Nanobody mutations against a cyanobacterial DUF4157 domain-containing protein

The target, a DUF4157 domain-containing protein from Cyanobacteriota: MPLVRSLRQAGYTVLFAKPPVQGAYGATNARKKMVWLAPITVELGIARQALIHEAVHAAQGCPKGKLTTIGWSYGLLPVVEREMKGVLYRNYPHAKHDVEREAFMMQGHPKAFELIAAALKQRCR

The starting nanobody: QVQLQESGGGLVQAGGSLRLSCAASGSILSLYVVTWYRQAPGKQREWVATMKLDGSTKYASSVEGRFTLSRDNAKNTVYLQMNSLKPEDTAVYYCNLGFPHFRYWGQGTQVTVSS

Folding the sequences together gives this model.
């Protein structure tokens, strides 16, 4: 999986194991340079989407371990943007909305692997 | 808060068909991974089918070719069309909306297939 290689080249340990967060399909600890992908995601057919989400956070956490936005721009339909705002308000503290929005946006992006790999290389040295 | 309602369950004879619905209020289903699970009495909950964010679908081998997922964006509803039903398909069927860090579950709808 090319994105896993990019994460490892950026200094991340990638674990195919239950994340430390109950009920999560994936997690990223940028300070410790760790990414989890739950094995159940393969059975569910969502491993790609879950990995993309966590790899965005891995890139956002470079170089210092604090998440900052990459700054990607990708047009979403207005109705999709409105629903995403609602998901963010219901499920995440306000301080995390911009970084989570980027991760959710990339799950549907046709060039997600390429863009994330480039961000990892640029930001994680 | 997102609320899920499954419907369309019932009693049907073997070889028959049912269409289950998963409707969400306060949400747009295209932003979630939509998954159907089922649980028969005394058994663990098992995965049945998944509609991914890009609209593509994946099925458990036990149902592939018989079950079909579809989506009606106007009604914000995902359907599970179940054909050629067998007694072993008897279960409570659950719809699940998932993102990497959280999931929403419905209450379930009973499907009973008699021989």
């Amino acid at each position: 999986m090319p994105l896993v290689r990019s994460l490892r080249q950026a200094g991340y340990t990638v674990l195919f194991a239950k994340p430390p967060v109950q009920g999560a399909y994936g997690a990223t600890n940028a300070r410790k340079k760790m990414v989890w992908l739950a094995p159940i995601t393969v059975e569910l057919g969502i491993a790609r989407q879950a990995l993309i989400h966590e790899a965005v956070h891995a890139a956002q956490g470079c170089p210092k371990g604090k998440l900052t936005t990459i700054g990607w721009s990708y047009g979403l339909l207005p109705v999709v943007e409105r629903e995403m705002k609602g998901v963010l308000y219901r499920n995440y503290p306000h301080a995390k909305h911009d970084v989570e929005r980027e991760a959710f946006m990339m799950q549907g992006h046709p060039k997600a692997f390429e863009l994330i790999a480039a961000a990892l290389k640029q930001r994680c040295r | 808060q997102v609320q899920l309602q499954e419907s369309g369950g019932g009693l049907v004879q073997a070889g028959g068909s049912l269409r289950l619905s998963c409707a969400a209020s306060g949400s747009i289903l295209s932003l979630y991974v939509v998954t159907w699970y089922r649980q028969a009495p005394g058994k663990q909950r098992e995965w049945v089918a998944t509609m991914k964010l890009d609209g593509s679908t994946k099925y458990a081998s036990s149902v592939e070719g018989r079950f079909t997922l579809s989506r009606d964006n106007a009604k914000n509803t995902v359907y599970l069309q179940m054909n050629s039903l067998k007694p072993e398909d008897t279960a409570v069927y659950y719809c699940n909306l998932g993102f990497p860090h959280f999931r929403y579950w419905g209450q379930g709808t009973q499907v009973t297939v008699s021989s």

Residues are numbered sequentially along each chain, not by an antibody scheme. All structures and binding outcomes here are computed predictions, not experimental measurements.

The site is mostly helical. The nanobody's CDR1 lies along the target helix bearing V79, E83, M84 and V87. CDR2 and framework W47 meet the target's V42 to I46 stretch, with binder L53 against target Q49 and Q107. CDR3 reaches target G23 and Y25, H53, E54 and F104, and N91 and Y92. Each mutant is compared with the parent, meaning the best design up to that point.

1. F99V and F102W, both in CDR3, together rank far better than the starting design. Binder F99 lay against target V87 and F104; the smaller valine keeps F104 and trades V87 for N91. W102 retains the contacts with target N91 and Y92 and adds a hydrogen bond to the N91 backbone. Elsewhere, binder Y32 gains a hydrogen bond to target N91, V2 meets R90 and H101 settles against Y92, while binder T50 and K52 lose hydrogen bonds to the target backbone. The nanobody seems to seat more closely around N91, though this mutant cannot separate the two mutations. It becomes the parent.

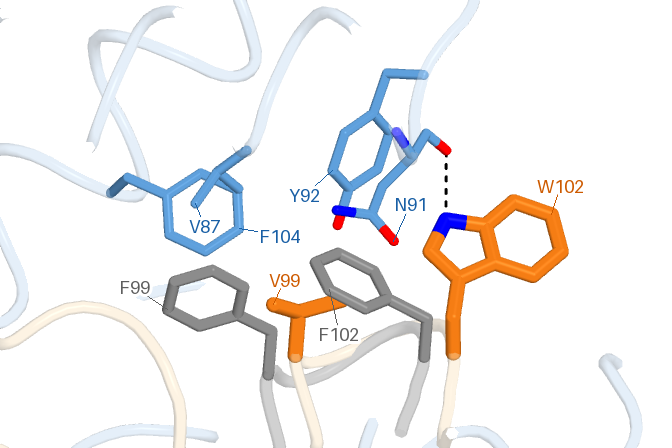
F99V and F102W near target V87, N91, Y92 and F104, with old side chains in gray, new ones in orange and target residues in blue. In every panel, a dashed line is a polar contact in that particular model; some don't hold up in repeat predictions, and the text doesn't count them.

2. Y32R, in CDR1, ranks far worse. The parent's tyrosine rests on target V87 and hydrogen-bonds to N91, whereas with arginine the nanobody cannot be placed with confidence. A flexible, charged side chain is probably a poor substitute for a ring that covers a hydrophobic residue while presenting a hydroxyl.

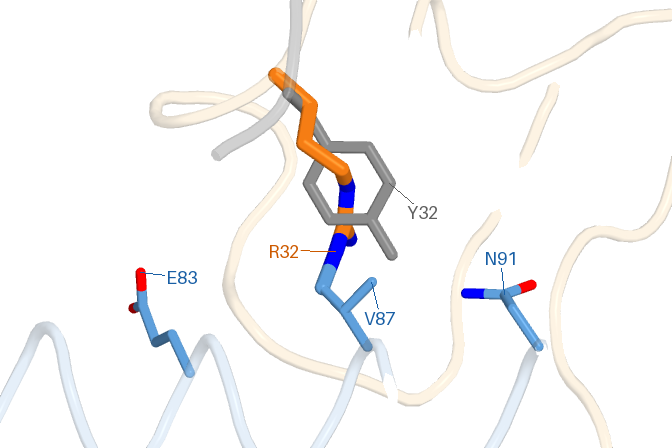
Y32R with target E83, V87 and N91.

3. With R103G in CDR3, the design ranks far worse. The arginine hydrogen-bonds to the backbone of target G23 and lies against G23 and Y25. The glycine mutant has no reliable docked position, plausibly because it removes the side chain that makes these contacts and also loosens the loop.

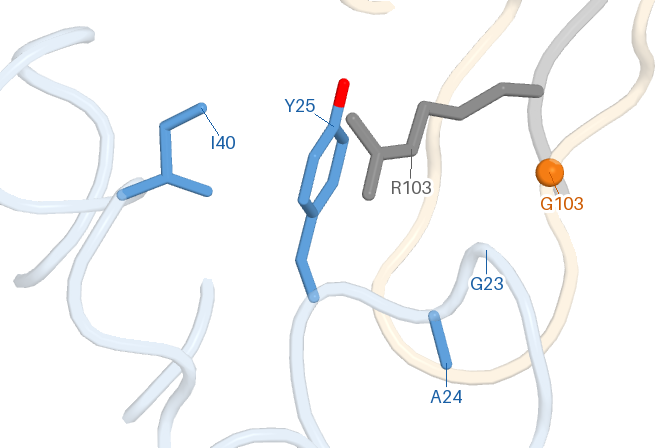
R103G with target G23, A24, Y25 and I40.

4. Pairing T35V, at the end of CDR1, with R103N gives a mutant that ranks far worse. Binder T35 only grazes target L44, and valine replaces its hydroxyl with a methyl. Asparagine at 103 can form hydrogen bonds but may be too short to span Y25 and reach G23. The modelled complex is uncertain, and either mutation could be responsible.

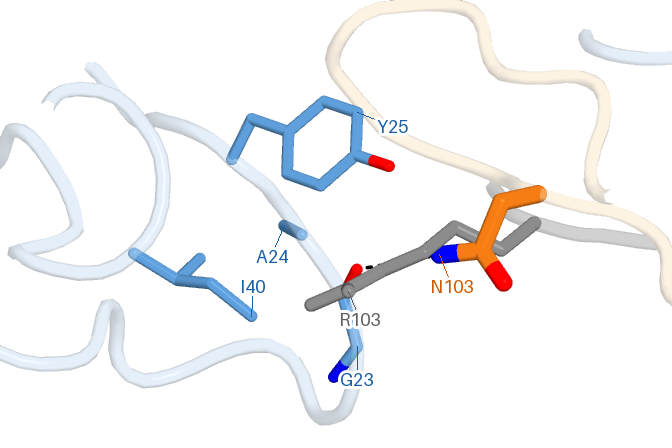
R103N with target G23, A24, Y25 and I40.

5. S30N, in CDR1, ranks far worse than the parent. The serine hydrogen-bonds to target E83 through both its backbone and its hydroxyl, and no trustworthy arrangement emerges with asparagine. The longer amide may not fit where the main chain approaches the carboxylate so closely.

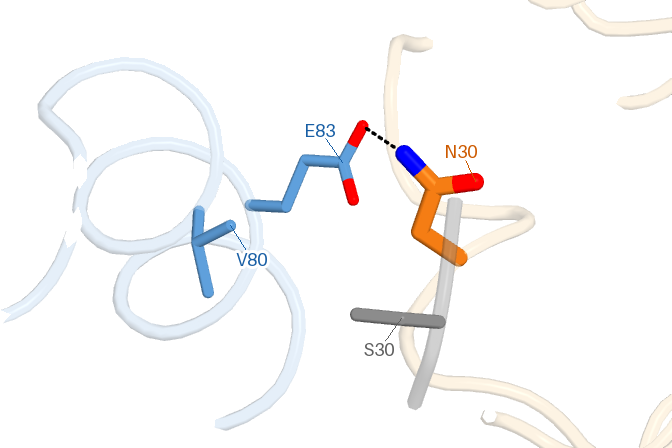
S30N with target V80 and E83.

6. The S30T mutant ranks worse. Threonine preserves the serine's backbone and side-chain hydrogen bonds to target E83, and the only contact lost is a distant one, between binder V2 and target R90. Keeping the hydroxyl may be why it suffers less than asparagine. The added methyl could nudge the loop, but the local contacts do not explain the drop.

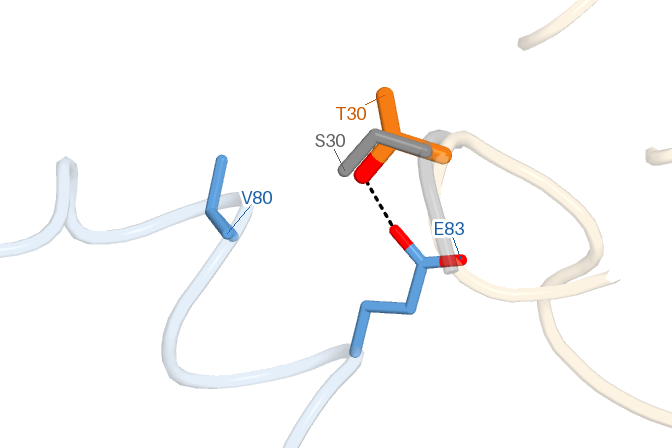
S30T with target V80 and E83.

7. Y32E ranks far worse. In place of the tyrosine's contacts with target V87 and N91, there is no dependable model of the complex. Glutamate would bring a negative charge onto a hydrophobic patch near target E83. Since arginine also fares badly, the missing ring is a likelier cause than the sign of the charge.

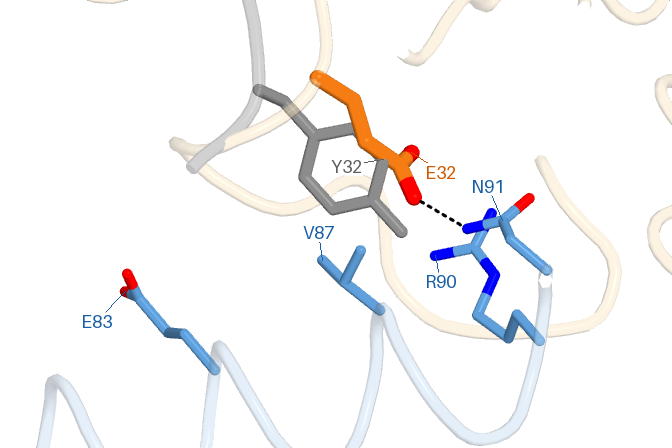
Y32E with target E83, V87, R90 and N91.

8. Introducing T35I makes the design rank far worse. The threonine has only a glancing contact with target L44, yet isoleucine leaves the docking unresolved. So slight a contact cannot explain this. Both mutants that put a hydrophobic residue here fare badly, so the threonine may help organize the nanobody's own binding surface.

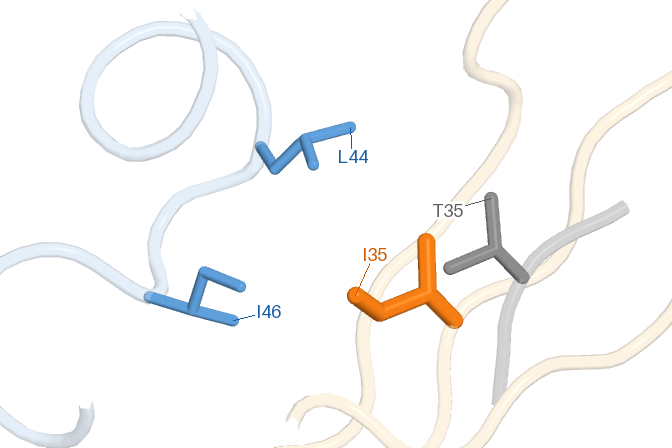
T35I with target L44 and I46.

9. R103Q ranks better. Glutamine keeps the hydrogen bond to the target G23 backbone and the contact with Y25, giving up only the packing against G23. Binder V33 now also touches target Y25, and binder V99 reaches Y92. Taken with the glycine and asparagine mutants, this suggests that the position needs a polar side chain with enough reach, and that positive charge is dispensable. Q103 is carried forward.

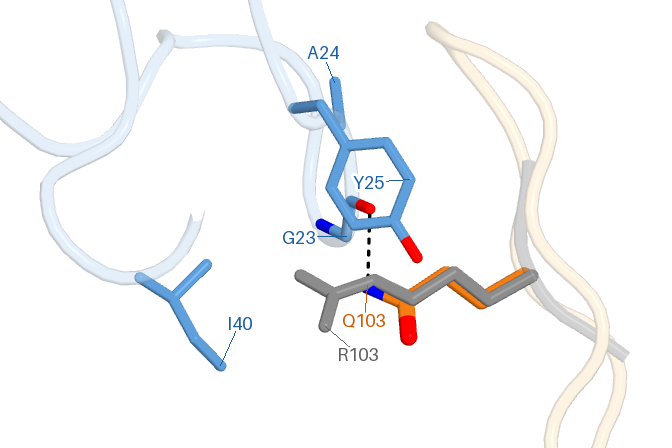
R103Q with target G23, A24, Y25 and I40.

10. W102F, which restores the starting residue, ranks better. In this parent the tryptophan contacts target N91 and hydrogen-bonds to its backbone, but no longer lies against Y92. Phenylalanine gives up that bond and contacts both N91 and Y92, so the smaller ring appears to fit more snugly. This hints that F99V drove the gain in the first mutant, although position 103 has changed since. The new parent carries F99V and R103Q.

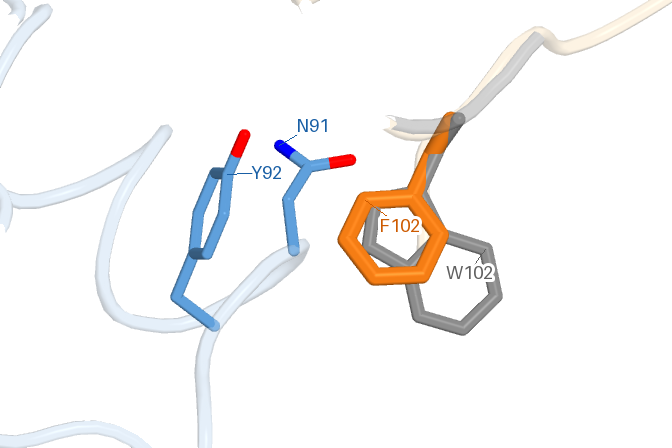
W102F with target N91 and Y92.

11. S30A in CDR1, combined with G98D in CDR3, ranks far worse. Alanine lacks the hydroxyl that bonds to target E83, and aspartate puts bulk and charge where binder G98 just brushes target Y25. Either could disturb the interface, and with no convincing placement of the nanobody their effects cannot be told apart.

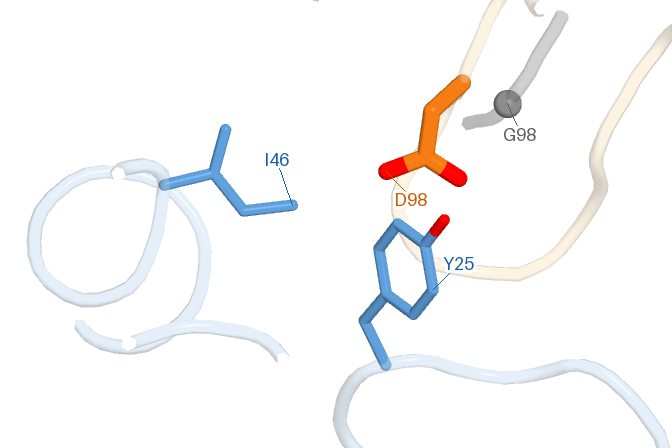
G98D with target Y25 and I46.

12. The mutant with L29D in CDR1 and K58N in CDR2 ranks far worse. Binder L29 lay against target V79, with its backbone hydrogen-bonded to E83. Aspartate loses both interactions and sits against E83, like charge beside like charge, and the backbone bonds from binder S30 and L31 to E83 also disappear. K58 hydrogen-bonded to the backbone of target V42 and E43, whereas the shorter asparagine only skims E43, L44 and G45. Binder K52 gains a contact with target I46, but both sites are impaired and either may account for the result.

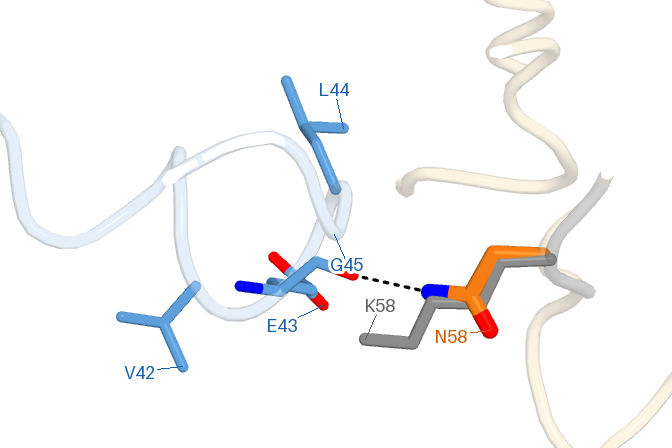
K58N with target V42, E43, L44 and G45.

13. Y32L ranks far worse. Leucine could in principle cover target V87, but it cannot replace the tyrosine's hydrogen bond to N91, and the binding orientation becomes uncertain. Hydrophobicity alone seems insufficient here. The ring, the hydroxyl or both probably matter.

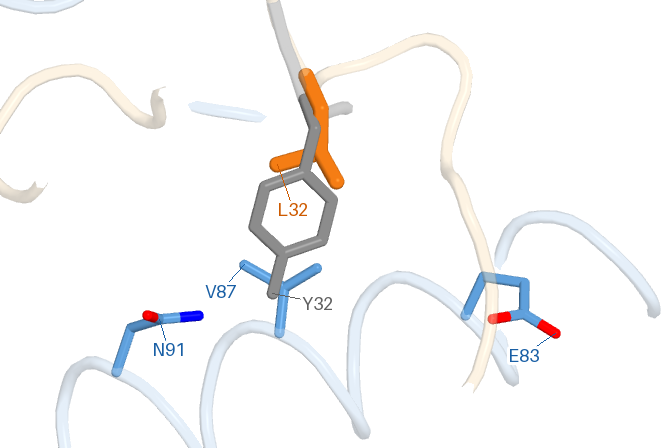
Y32L with target E83, V87 and N91.

14. With Y104N, at the end of CDR3, the mutant ranks better. The tyrosine both hydrogen-bonded to target N91 and pressed against it, and asparagine keeps just the hydrogen bond. Binder V2 regains its contact with target R90, the H101 backbone bonds to target Y92, and Q103 bonds to target Y25. Shedding the ring may let the loop and the N-terminus settle closer to the target. N104 joins V99 and Q103 in the parent.

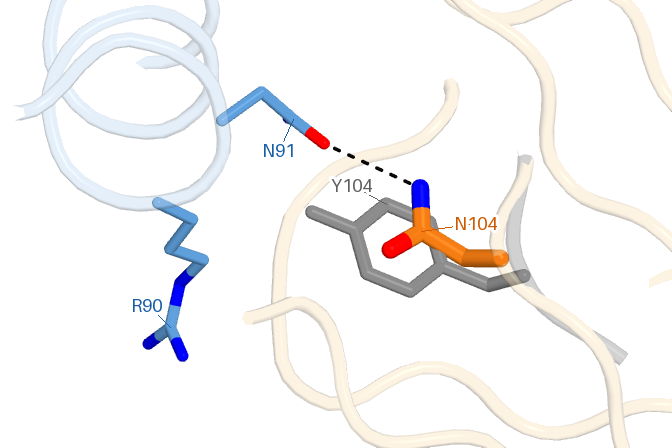
Y104N with target R90 and N91.

15. L31Y, in CDR1, ranks far worse. Leucine sits against target E83, M84 and V87, with a backbone hydrogen bond to E83. Tyrosine keeps all of these and extends to target V80 and F104, but binder L29 loses its contact with target V79. The larger ring probably wedges the neighboring part of CDR1 away from the helix, so extra contacts need not mean stronger predicted binding.

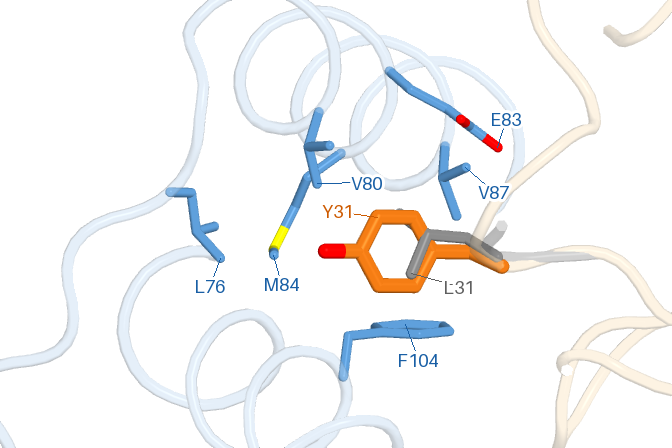
L31Y with target L76, V80, E83, M84, V87 and F104.

16. For S27D in CDR1, the design ranks worse. The serine lies against target E83, and aspartate stays there while forming a salt bridge with target R82. Holding a carboxylate next to E83 may cost more than an exposed salt bridge returns.

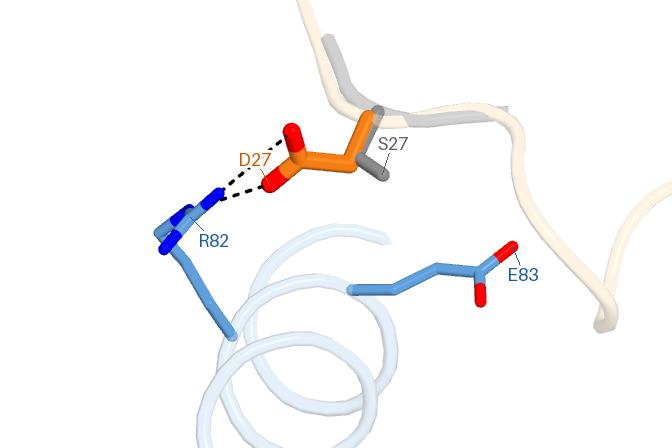
S27D with target R82 and E83.

17. L31F together with Y32T ranks far worse. Like tyrosine, phenylalanine at 31 adds target V80 and F104 to the leucine's contacts, but here the backbone bond to E83 is lost. T32 hardly reaches target V87 and has no hydrogen bond to N91. Binder S27 comes away from target E83, and L29 from both V79 and E83. CDR1 appears to be partly lifted off the helix, and earlier mutants at both positions suggest that either mutation could contribute.

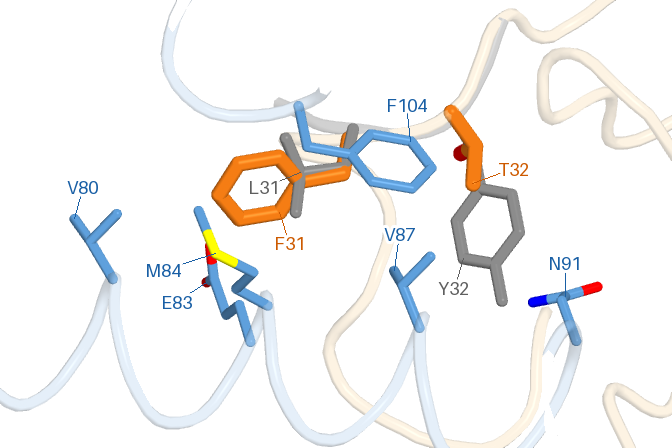
L31F and Y32T with target V80, E83, M84, V87, N91 and F104.

The best design overall is mutant 14, carrying F99V, R103Q and Y104N. It ranks far better than the starting nanobody, and its interface is predicted with confidence.

Its sequence: QVQLQESGGGLVQAGGSLRLSCAASGSILSLYVVTWYRQAPGKQREWVATMKLDGSTKYASSVEGRFTLSRDNAKNTVYLQMNSLKPEDTAVYYCNLGVPHFQNWGQGTQVTVSS

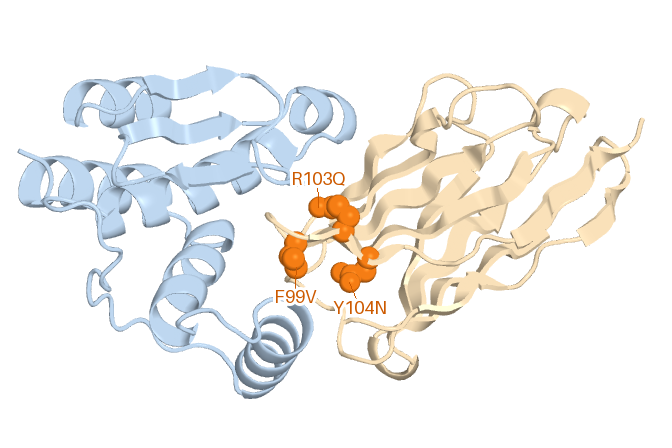
The whole final complex, with the target in pale blue, the nanobody in pale orange and the side chains that differ from the start as orange spheres.

The predictions favor a CDR1 that fits closely around target E83, offering backbone hydrogen bonds from binder residues 29 to 31 and a small hydroxyl at 30, with serine preferred over threonine. They favor leucines at 29 and 31 against target V79, M84 and V87, and a tyrosine at 32 linking V87 to N91. They disfavor acidic residues beside E83, aromatic rings at 31, every replacement tried for Y32, and isoleucine at 35.

In CDR3, the predictions favor side chains of moderate size: valine at 99 against target N91, Y92 and F104, phenylalanine over tryptophan at 102, and asparagine over tyrosine at 104 for the hydrogen bond to N91. Position 103 does best with glutamine, which still reaches target G23 and Y25, and shorter residues are best avoided. Binder P100 and H101, which engage target Y25, H53, E54 and Y92, are never varied, nor are W47 and L53, and K58 and G98 change only alongside other mutations. Keeping them is consistent with the best predicted complex, but their individual importance remains untested.